# Side-chain substitutions in a nanobody against a globin-sensor protein

The target is a bacterial globin-sensor domain-containing protein.

Target sequence: MSERQVVDTDTAQEFMSQILDVVDVERLAGIATELEAKSAWFQERLTSAALASMTSDGFEELLGRVFATRGKTRKTLLAMPFEDVRAWMADLLYGDDELPVRFQRFADHLDGVADNLRIDFASELLHFNDPERHWLWTRWMWDPKTKTGSVPLVTYAEYDLGGETAAEVYMKIGRAVAFVHEVGGAAGFQTISRSIFGTDVFLCCVYVVYAYTVLKMRMTQEFNKVMPGLTEFCRRLLGLHRKGPQVAAAPGA

Starting nanobody, numbered sequentially along the chain: QVQLVESGGGMVQPGGSLRLSCAASGFRIRIALMHWVRRAPGKGPEWVSTILGRVDDTYYADSVKGRFTISRDNAKNTLYLQMNSLKPEDTALYYCAKSKMLLSVDPSDIDYWGQGTQVTVSS

Folding the sequences together gives this model.
Amino acid sequence: MSERQVVDTDTAQEFMSQILDVVDVERLAGIATELEAKSAWFQERLTSAALASMTSDGFEELLGRVFATRGKTRKTLLAMPFEDVRAWMADLLYGDDELPVRFQRFADHLDGVADNLRIDFASELLHFNDPERHWLWTRWMWDPKTKTGSVPLVTYAEYDLGGETAAEVYMKIGRAVAFVHEVGGAAGFQTISRSIFGTDVFLCCVYVVYAYTVLKMRMTQEFNKVMPGLTEFCRRLLGLHRKGPQVAAAPGA
Amino acid sequence: QVQLVESGGGMVQPGGSLRLSCAASGFRIRIALMHWVRRAPGKGPEWVSTILGRVDDTYYADSVKGRFTISRDNAKNTLYLQMNSLKPEDTALYYCAKSKMLLSVDPSDIDYWGQGTQVTVSS
Repeated sequence: MSERQVVDTDTAQEFMSQILDVVDVERLAGIATELEAKSAWFQERLTSAALASMTSDGFEELLGRVFATRGKTRKTLLAMPFEDVRAWMADLLYGDDELPVRFQRFADHLDGVADNLRIDFASELLHFNDPERHWLWTRWMWDPKTKTGSVPLVTYAEYDLGGETAAEVYMKIGRAVAFVHEVGGAAGFQTISRSIFGTDVFLCCVYVVYAYTVLKMRMTQEFNKVMPGLTEFCRRLLGLHRKGPQVAAAPGA
Repeated sequence: QVQLVESGGGMVQPGGSLRLSCAASGFRIRIALMHWVRRAPGKGPEWVSTILGRVDDTYYADSVKGRFTISRDNAKNTLYLQMNSLKPEDTALYYCAKSKMLLSVDPSDIDYWGQGTQVTVSS
């Protein structure tokens, strides 16, 4: 079993070339630096001690920094008893059981949240609190329902990302992301950052390239829409622009 | 060097079927936006179908929807168009075309064209 059989390095290299046709590497590196700052923010607030003393206002601030917890999902999570959610987060991040068990248990607690958003939320907490040990899995990286995302776009079709449980899929995605990270030099995206955040930015860009192509096809057929630029879209998918200093963009605000 | 070579055209009676192939070289069709475009006698080019990324991301002109199926074989780097229930109005020179993924949705931005394969549906 060769680890080279997971990542299609030539395809990853082609995506990086296409990304650089439309955005400077310095701007991508800036996004990676923003991810480093986001992770530092999470690590300060999610230590065992900080989590134990977290207030419901602190939890609401945390949710503003997570991509998966916007709109209806945010409302649903804020309606849950905060002491229960805090305990579930503590178990996820610091519990005694093996990671797959804790991951699945956390997801199973979140009644009323769509299955994929439970998983995205758990993954964001794990990754930004400990980026050296845990990786990001959001639906733009891999969505088992639609079988889409950036990971399958840069891996060979023979690599099975399926599983019977969320925990099983989470572990498979983590292995795939580790292999993607290993090819960063050969594929050219290590120039964004040598850290895992460079890989996060690359995979986000791969998704945005794919999504923009799909949206442009639909707009040609149906309707004009104003779309954000590639880097702004990436920041939104990575949860970087939420709940920051925000000038009201909506006309009625 | 990018090349697109169409084949599979020919003469067929109304209601018949044909399968067009487009052998691609010099790039990977997996990450390209690939199209079929046709030119009927005395008319300009007409977009027929597009496939993006995965097989299930397919788009069709209304005039061919339900009758034509675009597909690709990424291992063979080959694009296909299955044409069923052919009509005399489908008579045209059929071109395989490639766009860059990021810059590809405007027909004026097609990077490369094949030389075309003739389909003739005679009543």

All structures and binding outcomes below are computed predictions rather than measurements.

## 1. M101Y/V105T

Both substitutions lie in the binder's CDR3. The starting design has no reliably placed complex, so M101 and V105 have no assignable contacts. The prediction places M101Y/V105T about level with the start, which is retained. Adding an aromatic ring and a small polar side chain leaves the binding geometry unresolved.

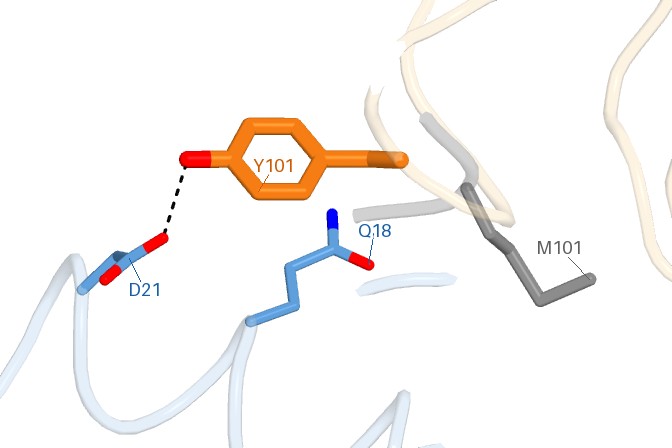
M101Y near target Q18 and D21, with the old binder overlaid on the new pose, the old side chain gray, the new one orange and target residues blue. Dashes in these pictures mark polar contacts in a single prediction; the text counts only contacts that most of the models share.

## 2. L33V/T50F

This variant shortens L33 in CDR1 and enlarges T50 in CDR2, neither of which has a defined partner. Carrying L33V/T50F, the modelled complex appears less stable than the starting one, and the pair is dropped. The pose remains uncertain, so contacts cannot explain the decline.

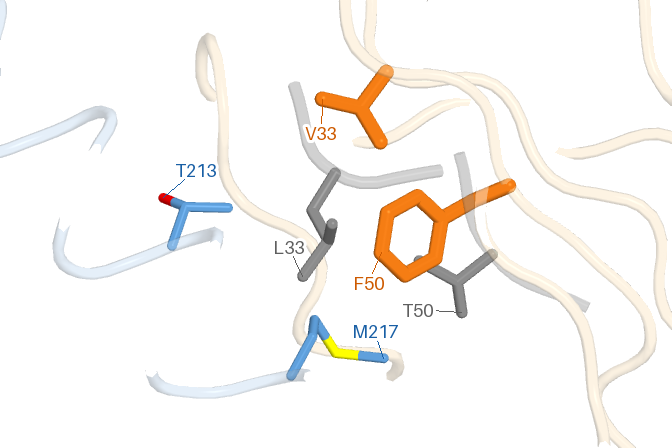
T50F and L33V with target T213 and M217.

## 3. D57I/M101Y

D57 in CDR2 becomes isoleucine and M101 again becomes tyrosine, with no established contacts for either old residue. Together they raise predicted affinity, and this variant becomes the best design so far.

A defined complex emerges. Binder I57 rests against target Y210, while binder Y101 lies against target Q18 and D21 and hydrogen-bonds to D21. A hydrocarbon plausibly suits the aromatic neighbor better than a carboxylate does. M101Y brings no gain when paired with V105T, but neither substitution is tested alone, so the credit belongs to the pair.

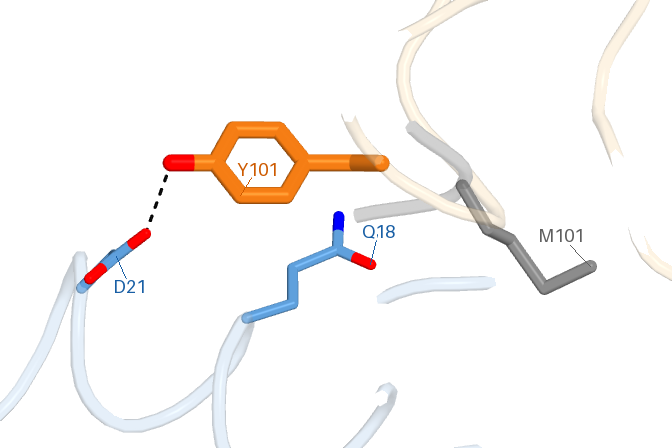
M101Y beside target Q18 and D21, with the old binder superimposed on the new pose.

## 4. R54G/L102I

R54 in CDR2 forms a salt bridge with target D8, contacts T11 and L153, and hydrogen-bonds to T11 and the backbone of P152, L153 and T155. L102 in CDR3 touches target E14 and F15. The binder is changed by R54G/L102I, and what follows is a large impairment of predicted binding. Neither substitution is kept.

The binder can no longer be placed reliably. Glycine cannot make any of arginine's side-chain interactions, but the change at position 102 could also account for the loss.

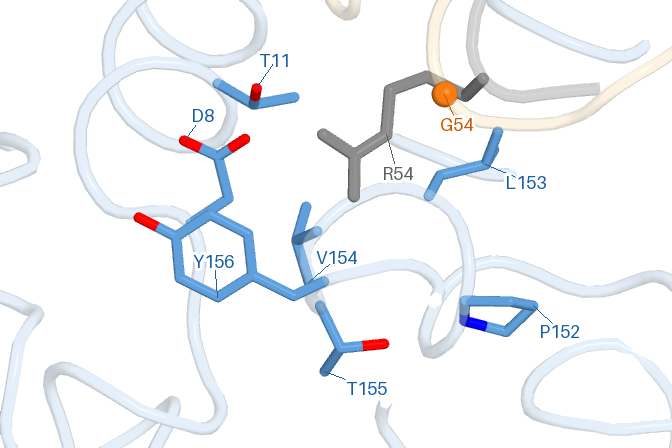
R54G among target D8, T11 and residues P152 to Y156.

## 5. L102I

Here the only change is to binder L102, which lies against target E14 and F15. Set against the best design so far, the L102I variant is far inferior in predicted binding, and leucine stays.

Again no dependable pose remains, so the previous loss need not come from R54G. Isoleucine branches closer to the backbone than leucine, and the loop may accommodate that shape poorly in this sequence background.

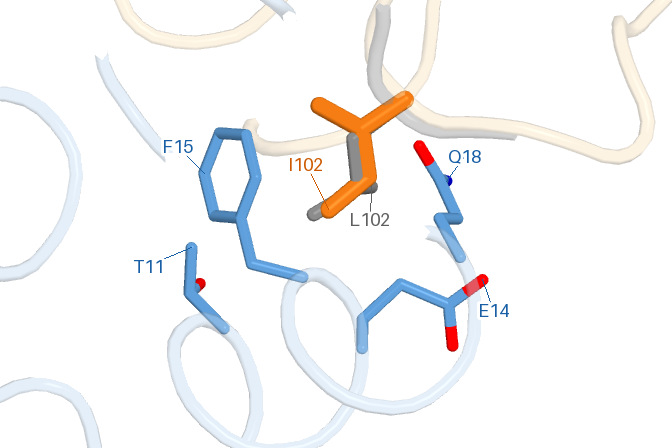
L102I with target T11, E14, F15 and Q18.

## 6. L33S

L33 in CDR1, which only grazes target T213, becomes serine. In the prediction, the L33S variant seems to bind more strongly than the best design so far, and it is carried forward.

S33 makes no lasting target contact, but the interface adjusts. Binder I31 now meets target E14, binder L52 meets target T213, and binder R28 moves its salt bridge from target D8 to D10. Hydrogen bonds from binder R54 to target T11 and from the binder's L103 backbone to target T213 disappear. Serine may let its neighbors settle better, although smaller size is no guarantee, given the result for L33V/T50F.

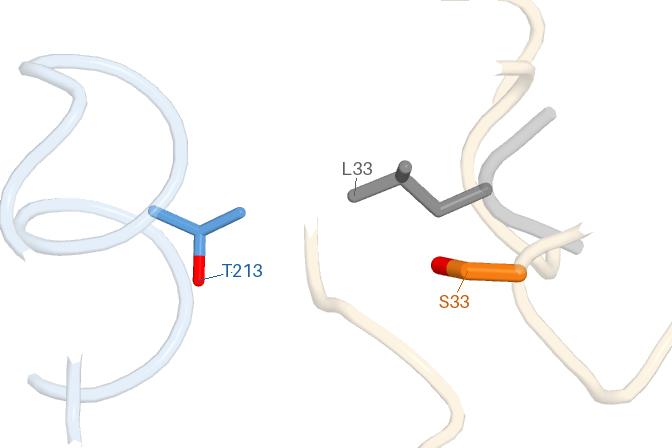
L33S near target T213.

## 7. Y101N/D106V

In CDR3, Y101 contacts target Q18 and hydrogen-bonds to D21, whereas binder D106 has no consistent partner. The prediction places Y101N/D106V far below the best design so far, and the pair is discarded.

The complex loses its defined geometry. Asparagine probably lacks the reach and surface of tyrosine, though removing the charge at position 106 may also disturb the loop.

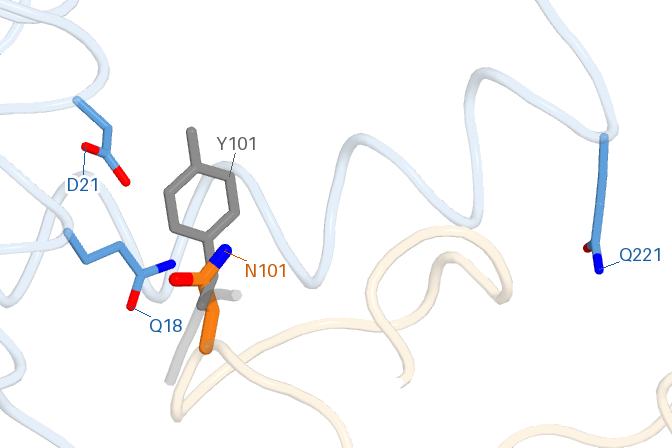
Y101N with target Q18, D21 and Q221.

## 8. R30K/L103I

R30 in CDR1 forms a salt bridge with target D8. L103 in CDR3 nestles among target F15, V209, Y210 and T213, and its backbone hydrogen-bonds to Q18. Carrying R30K/L103I, the modelled complex appears much less stable than the best design so far, which stands.

K30 preserves the salt bridge, I103 keeps every partner except target Y210, and binder V105 gains contact with target T213. A poorer fit in this largely hydrophobic patch is plausible, but the modest contact changes hardly explain so large a drop, and either substitution may contribute.

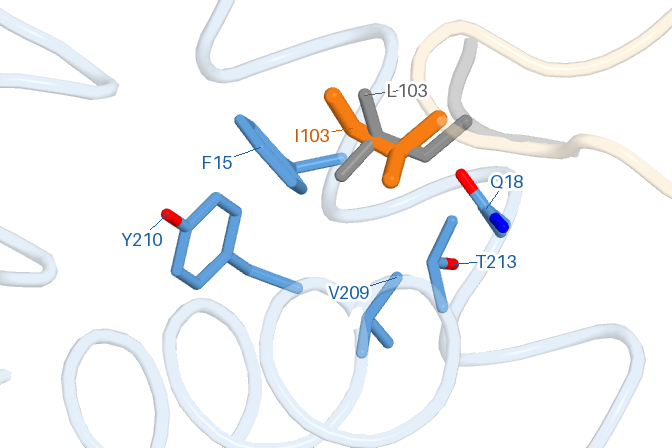
L103I among target F15, Q18, V209, Y210 and T213.

## 9. L52K/I57L

In CDR2, L52 rests on target T213, and binder I57 now only brushes target Y210 and V214. L52K/I57L sharply lowers predicted affinity and is not adopted.

Neither new residue holds a contact. The binder shifts, and its Y101 loses target Q18 and D21. Placing a charge where leucine packed may unseat the interface, although the altered shape at position 57 cannot be excluded.

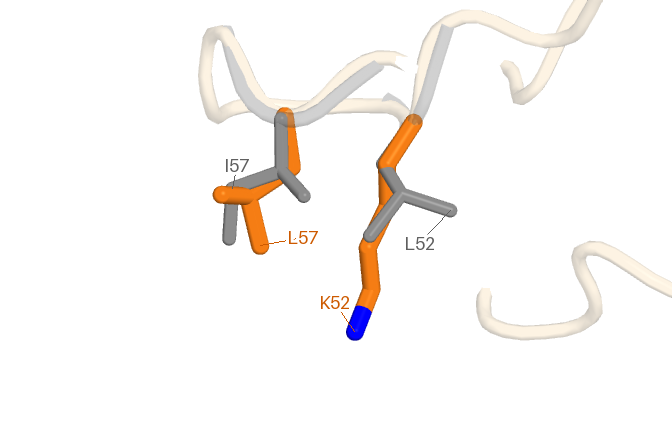
I57L and L52K, with the old binder overlaid on the new pose and no target residue near enough to draw.

## 10. K100N/L102S

K100 in CDR3 has no steady partner, while binder L102 touches target E14 and F15. When the binder is changed by K100N/L102S, predicted binding is impaired, so the best design so far is unchanged.

N100 grazes target E14, and binder S102 hydrogen-bonds to it through both side chain and backbone. Binder R54 regains its bond to target T11. However, CDR1 loses the R28 and R30 salt bridges and the packing of I31. The new hydrogen bonds apparently do not repay the lost nonpolar and ionic contacts.

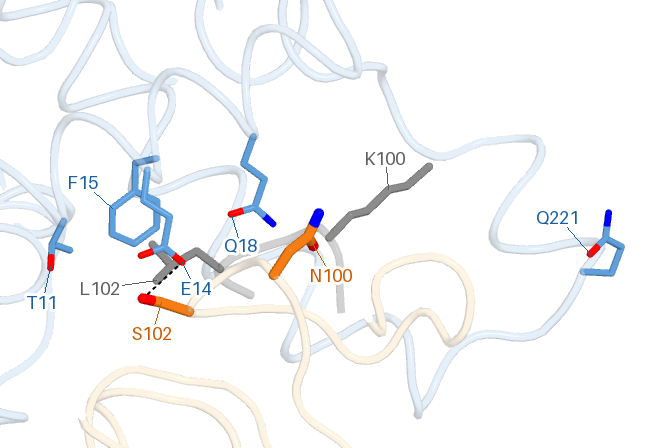
L102S and K100N with target T11, E14, F15, Q18 and Q221.

## 11. L102I

Binder L102, still against target E14 and F15, becomes isoleucine in a design that now includes S33. Set against the best design so far, this variant is superior in predicted binding and takes its place.

I102 keeps both contacts and adds target T11, covering more of the helix. The same substitution is strongly unfavorable in variant 5, and the two backgrounds differ only by L33S. The adjustment around serine probably lets the branched side chain fit, illustrating how one position can reverse the preference at another.

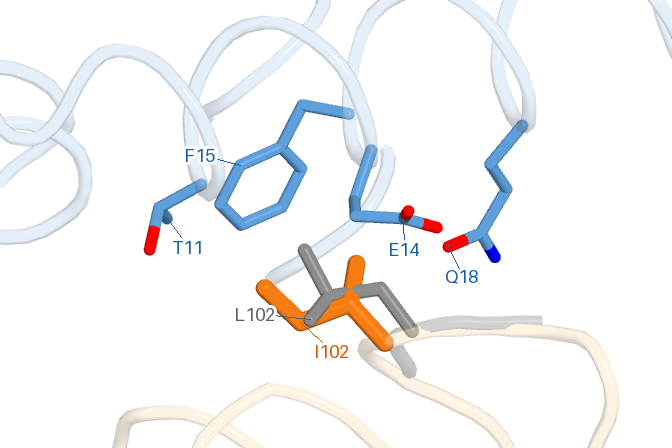
L102I beside target T11, E14, F15 and Q18.

## 12. R54Y

Binder R54 contacts target T11 and L153 and hydrogen-bonds to the backbone of P152, L153 and T155. As modelled, the R54Y variant seems to bind far less strongly than the best design so far, and arginine stays.

Y54 touches target D8, T11 and L153, but of the backbone bonds it retains only that to T155. A rigid, neutral ring probably suits this site, with its aspartate and backbone carbonyls, less well than a flexible, positive side chain.

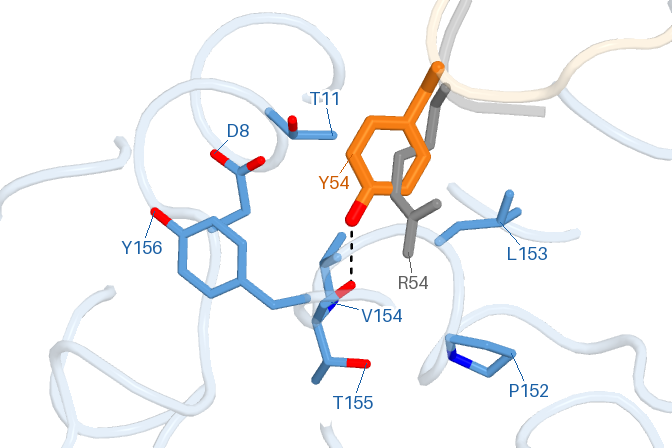
R54Y among target D8, T11 and residues P152 to Y156.

## 13. Y101N/I102R

Binder Y101 engages target Q18 and D21, and binder I102 covers target T11, E14 and F15. The prediction places Y101N/I102R far below the best design so far, and both substitutions are rejected.

No trustworthy pose remains. Arginine might in principle pair with target E14, but replacing two adjacent packing residues likely costs too much nonpolar surface.

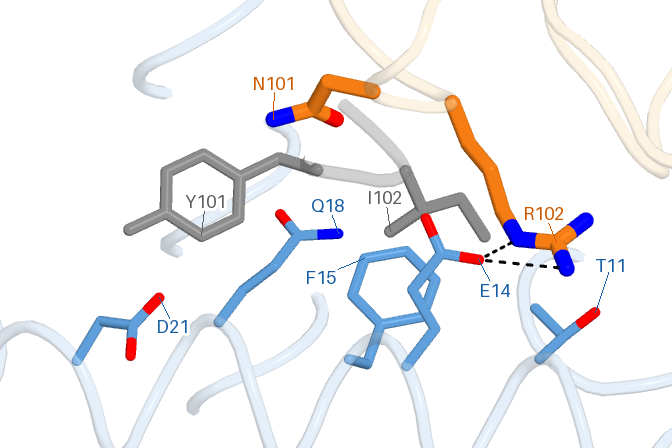
I102R and Y101N with target T11, E14, F15, Q18 and D21.

## 14. Y101N/V105Q

This variant replaces binder Y101, the partner of target Q18 and D21, along with binder V105, which lightly touches target T213. Carrying Y101N/V105Q, the modelled complex appears less stable than the best design so far and is set aside.

N101 keeps target Q18 but loses D21. Binder Q105 hydrogen-bonds to the target's T213 backbone and contacts M217, and the binder's I102 backbone gains a bond to target Q18. These additions may cushion the loss. Every variant containing Y101N declines, which suggests a preference for tyrosine without isolating it.

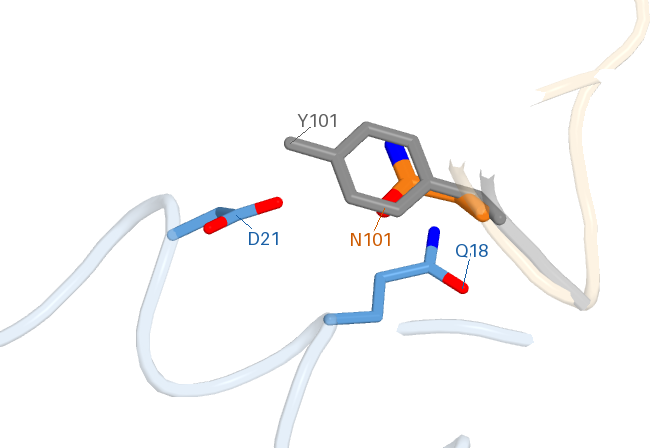
Y101N beside target Q18 and D21.

## 15. V55Y

V55 in CDR2 makes only glancing contact with target L153. V55Y greatly lowers predicted affinity, so valine is kept.

Y55 packs against target L153, and binder R28 gains packing with target D10. These added contacts do not explain the decline. The larger ring may crowd the loop that carries binder R54.

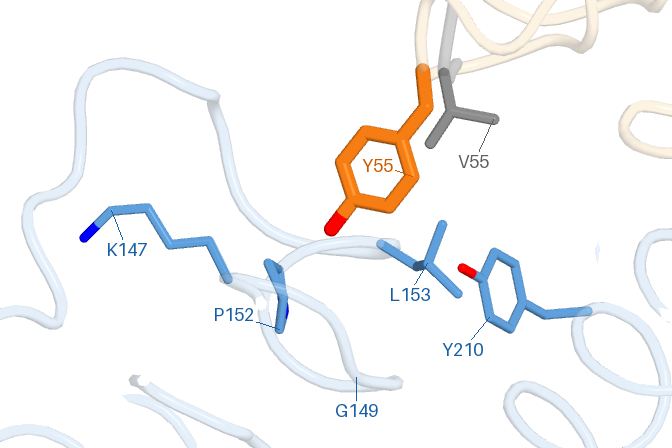
V55Y with target K147, G149, P152, L153 and Y210.

## 16. R54K/D109Y

Binder R54 touches target T11 and L153 and bonds to the backbone of P152, L153 and T155, while D109 in CDR3 has no stable contact. The binder is changed by R54K/D109Y, and what follows is enhanced predicted binding. Both substitutions are kept.

K54 retains the packing and the bond to target T155, gives up the other backbone bonds, and forms a salt bridge with target D8. Binder I31 gains contact with target D10, and binder K100 pairs with target D21. Compared with R54Y, this suggests that positive charge matters more than the full set of backbone bonds. Y109 has no steady target partner, but removing an acid could favor binding to this acidic surface, so neither substitution takes sole credit.

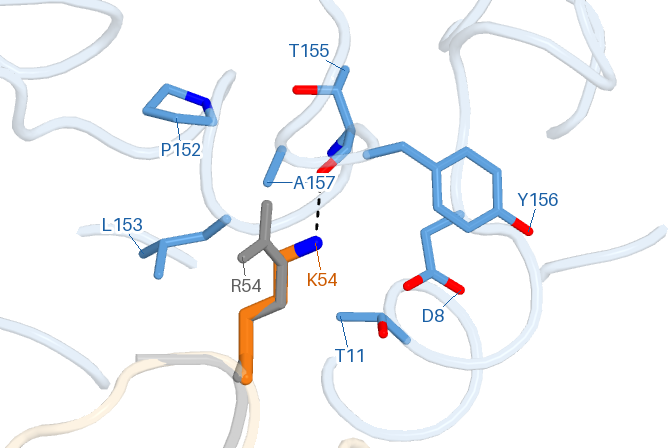
R54K among target D8, T11, P152, L153, T155, Y156 and A157.

## The resulting design and the target's preferences

The best design overall carries L33S/R54K/D57I/M101Y/L102I/D109Y. Its predicted binding is far better than that of the start, and its interface is modelled with confidence.

Final sequence: QVQLVESGGGMVQPGGSLRLSCAASGFRIRIASMHWVRRAPGKGPEWVSTILGKVDITYYADSVKGRFTISRDNAKNTLYLQMNSLKPEDTALYYCAKSKYILSVDPSYIDYWGQGTQVTVSS

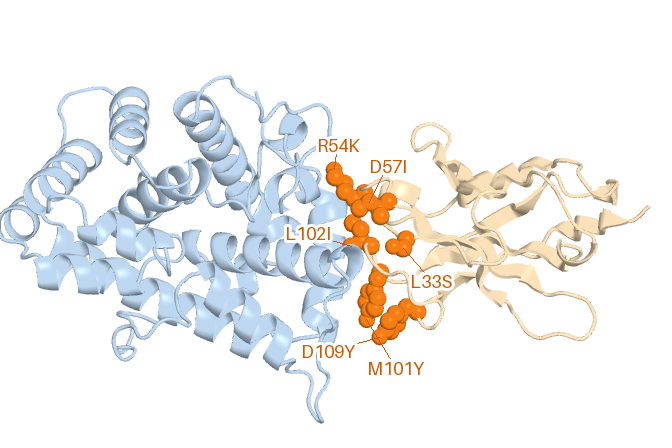
The whole final complex, with the target pale blue, the binder pale orange and side chains that differ from the start as orange spheres.

The predictions favor a binder that lays nonpolar side chains across the target's helices. In CDR3, this means tyrosine at 101 for target Q18 and D21, isoleucine at 102 for target T11, E14 and F15, and leucine at 103 for target F15, V209, Y210 and T213. Isoleucine at 102 is favored only once position 33 holds serine. Binder I31, L52 and I57 extend the packing with aliphatic side chains.

Around this core, the predictions favor positive charge: binder R30 for target D8 and D10, binder K54 for target D8, and binder K100 for target D21. They disfavor tyrosine at 54 or 55. On the weaker evidence of paired substitutions, they also disfavor asparagine at 101, polar or charged residues at 102, L52K/I57L, and even the conservative R30K/L103I.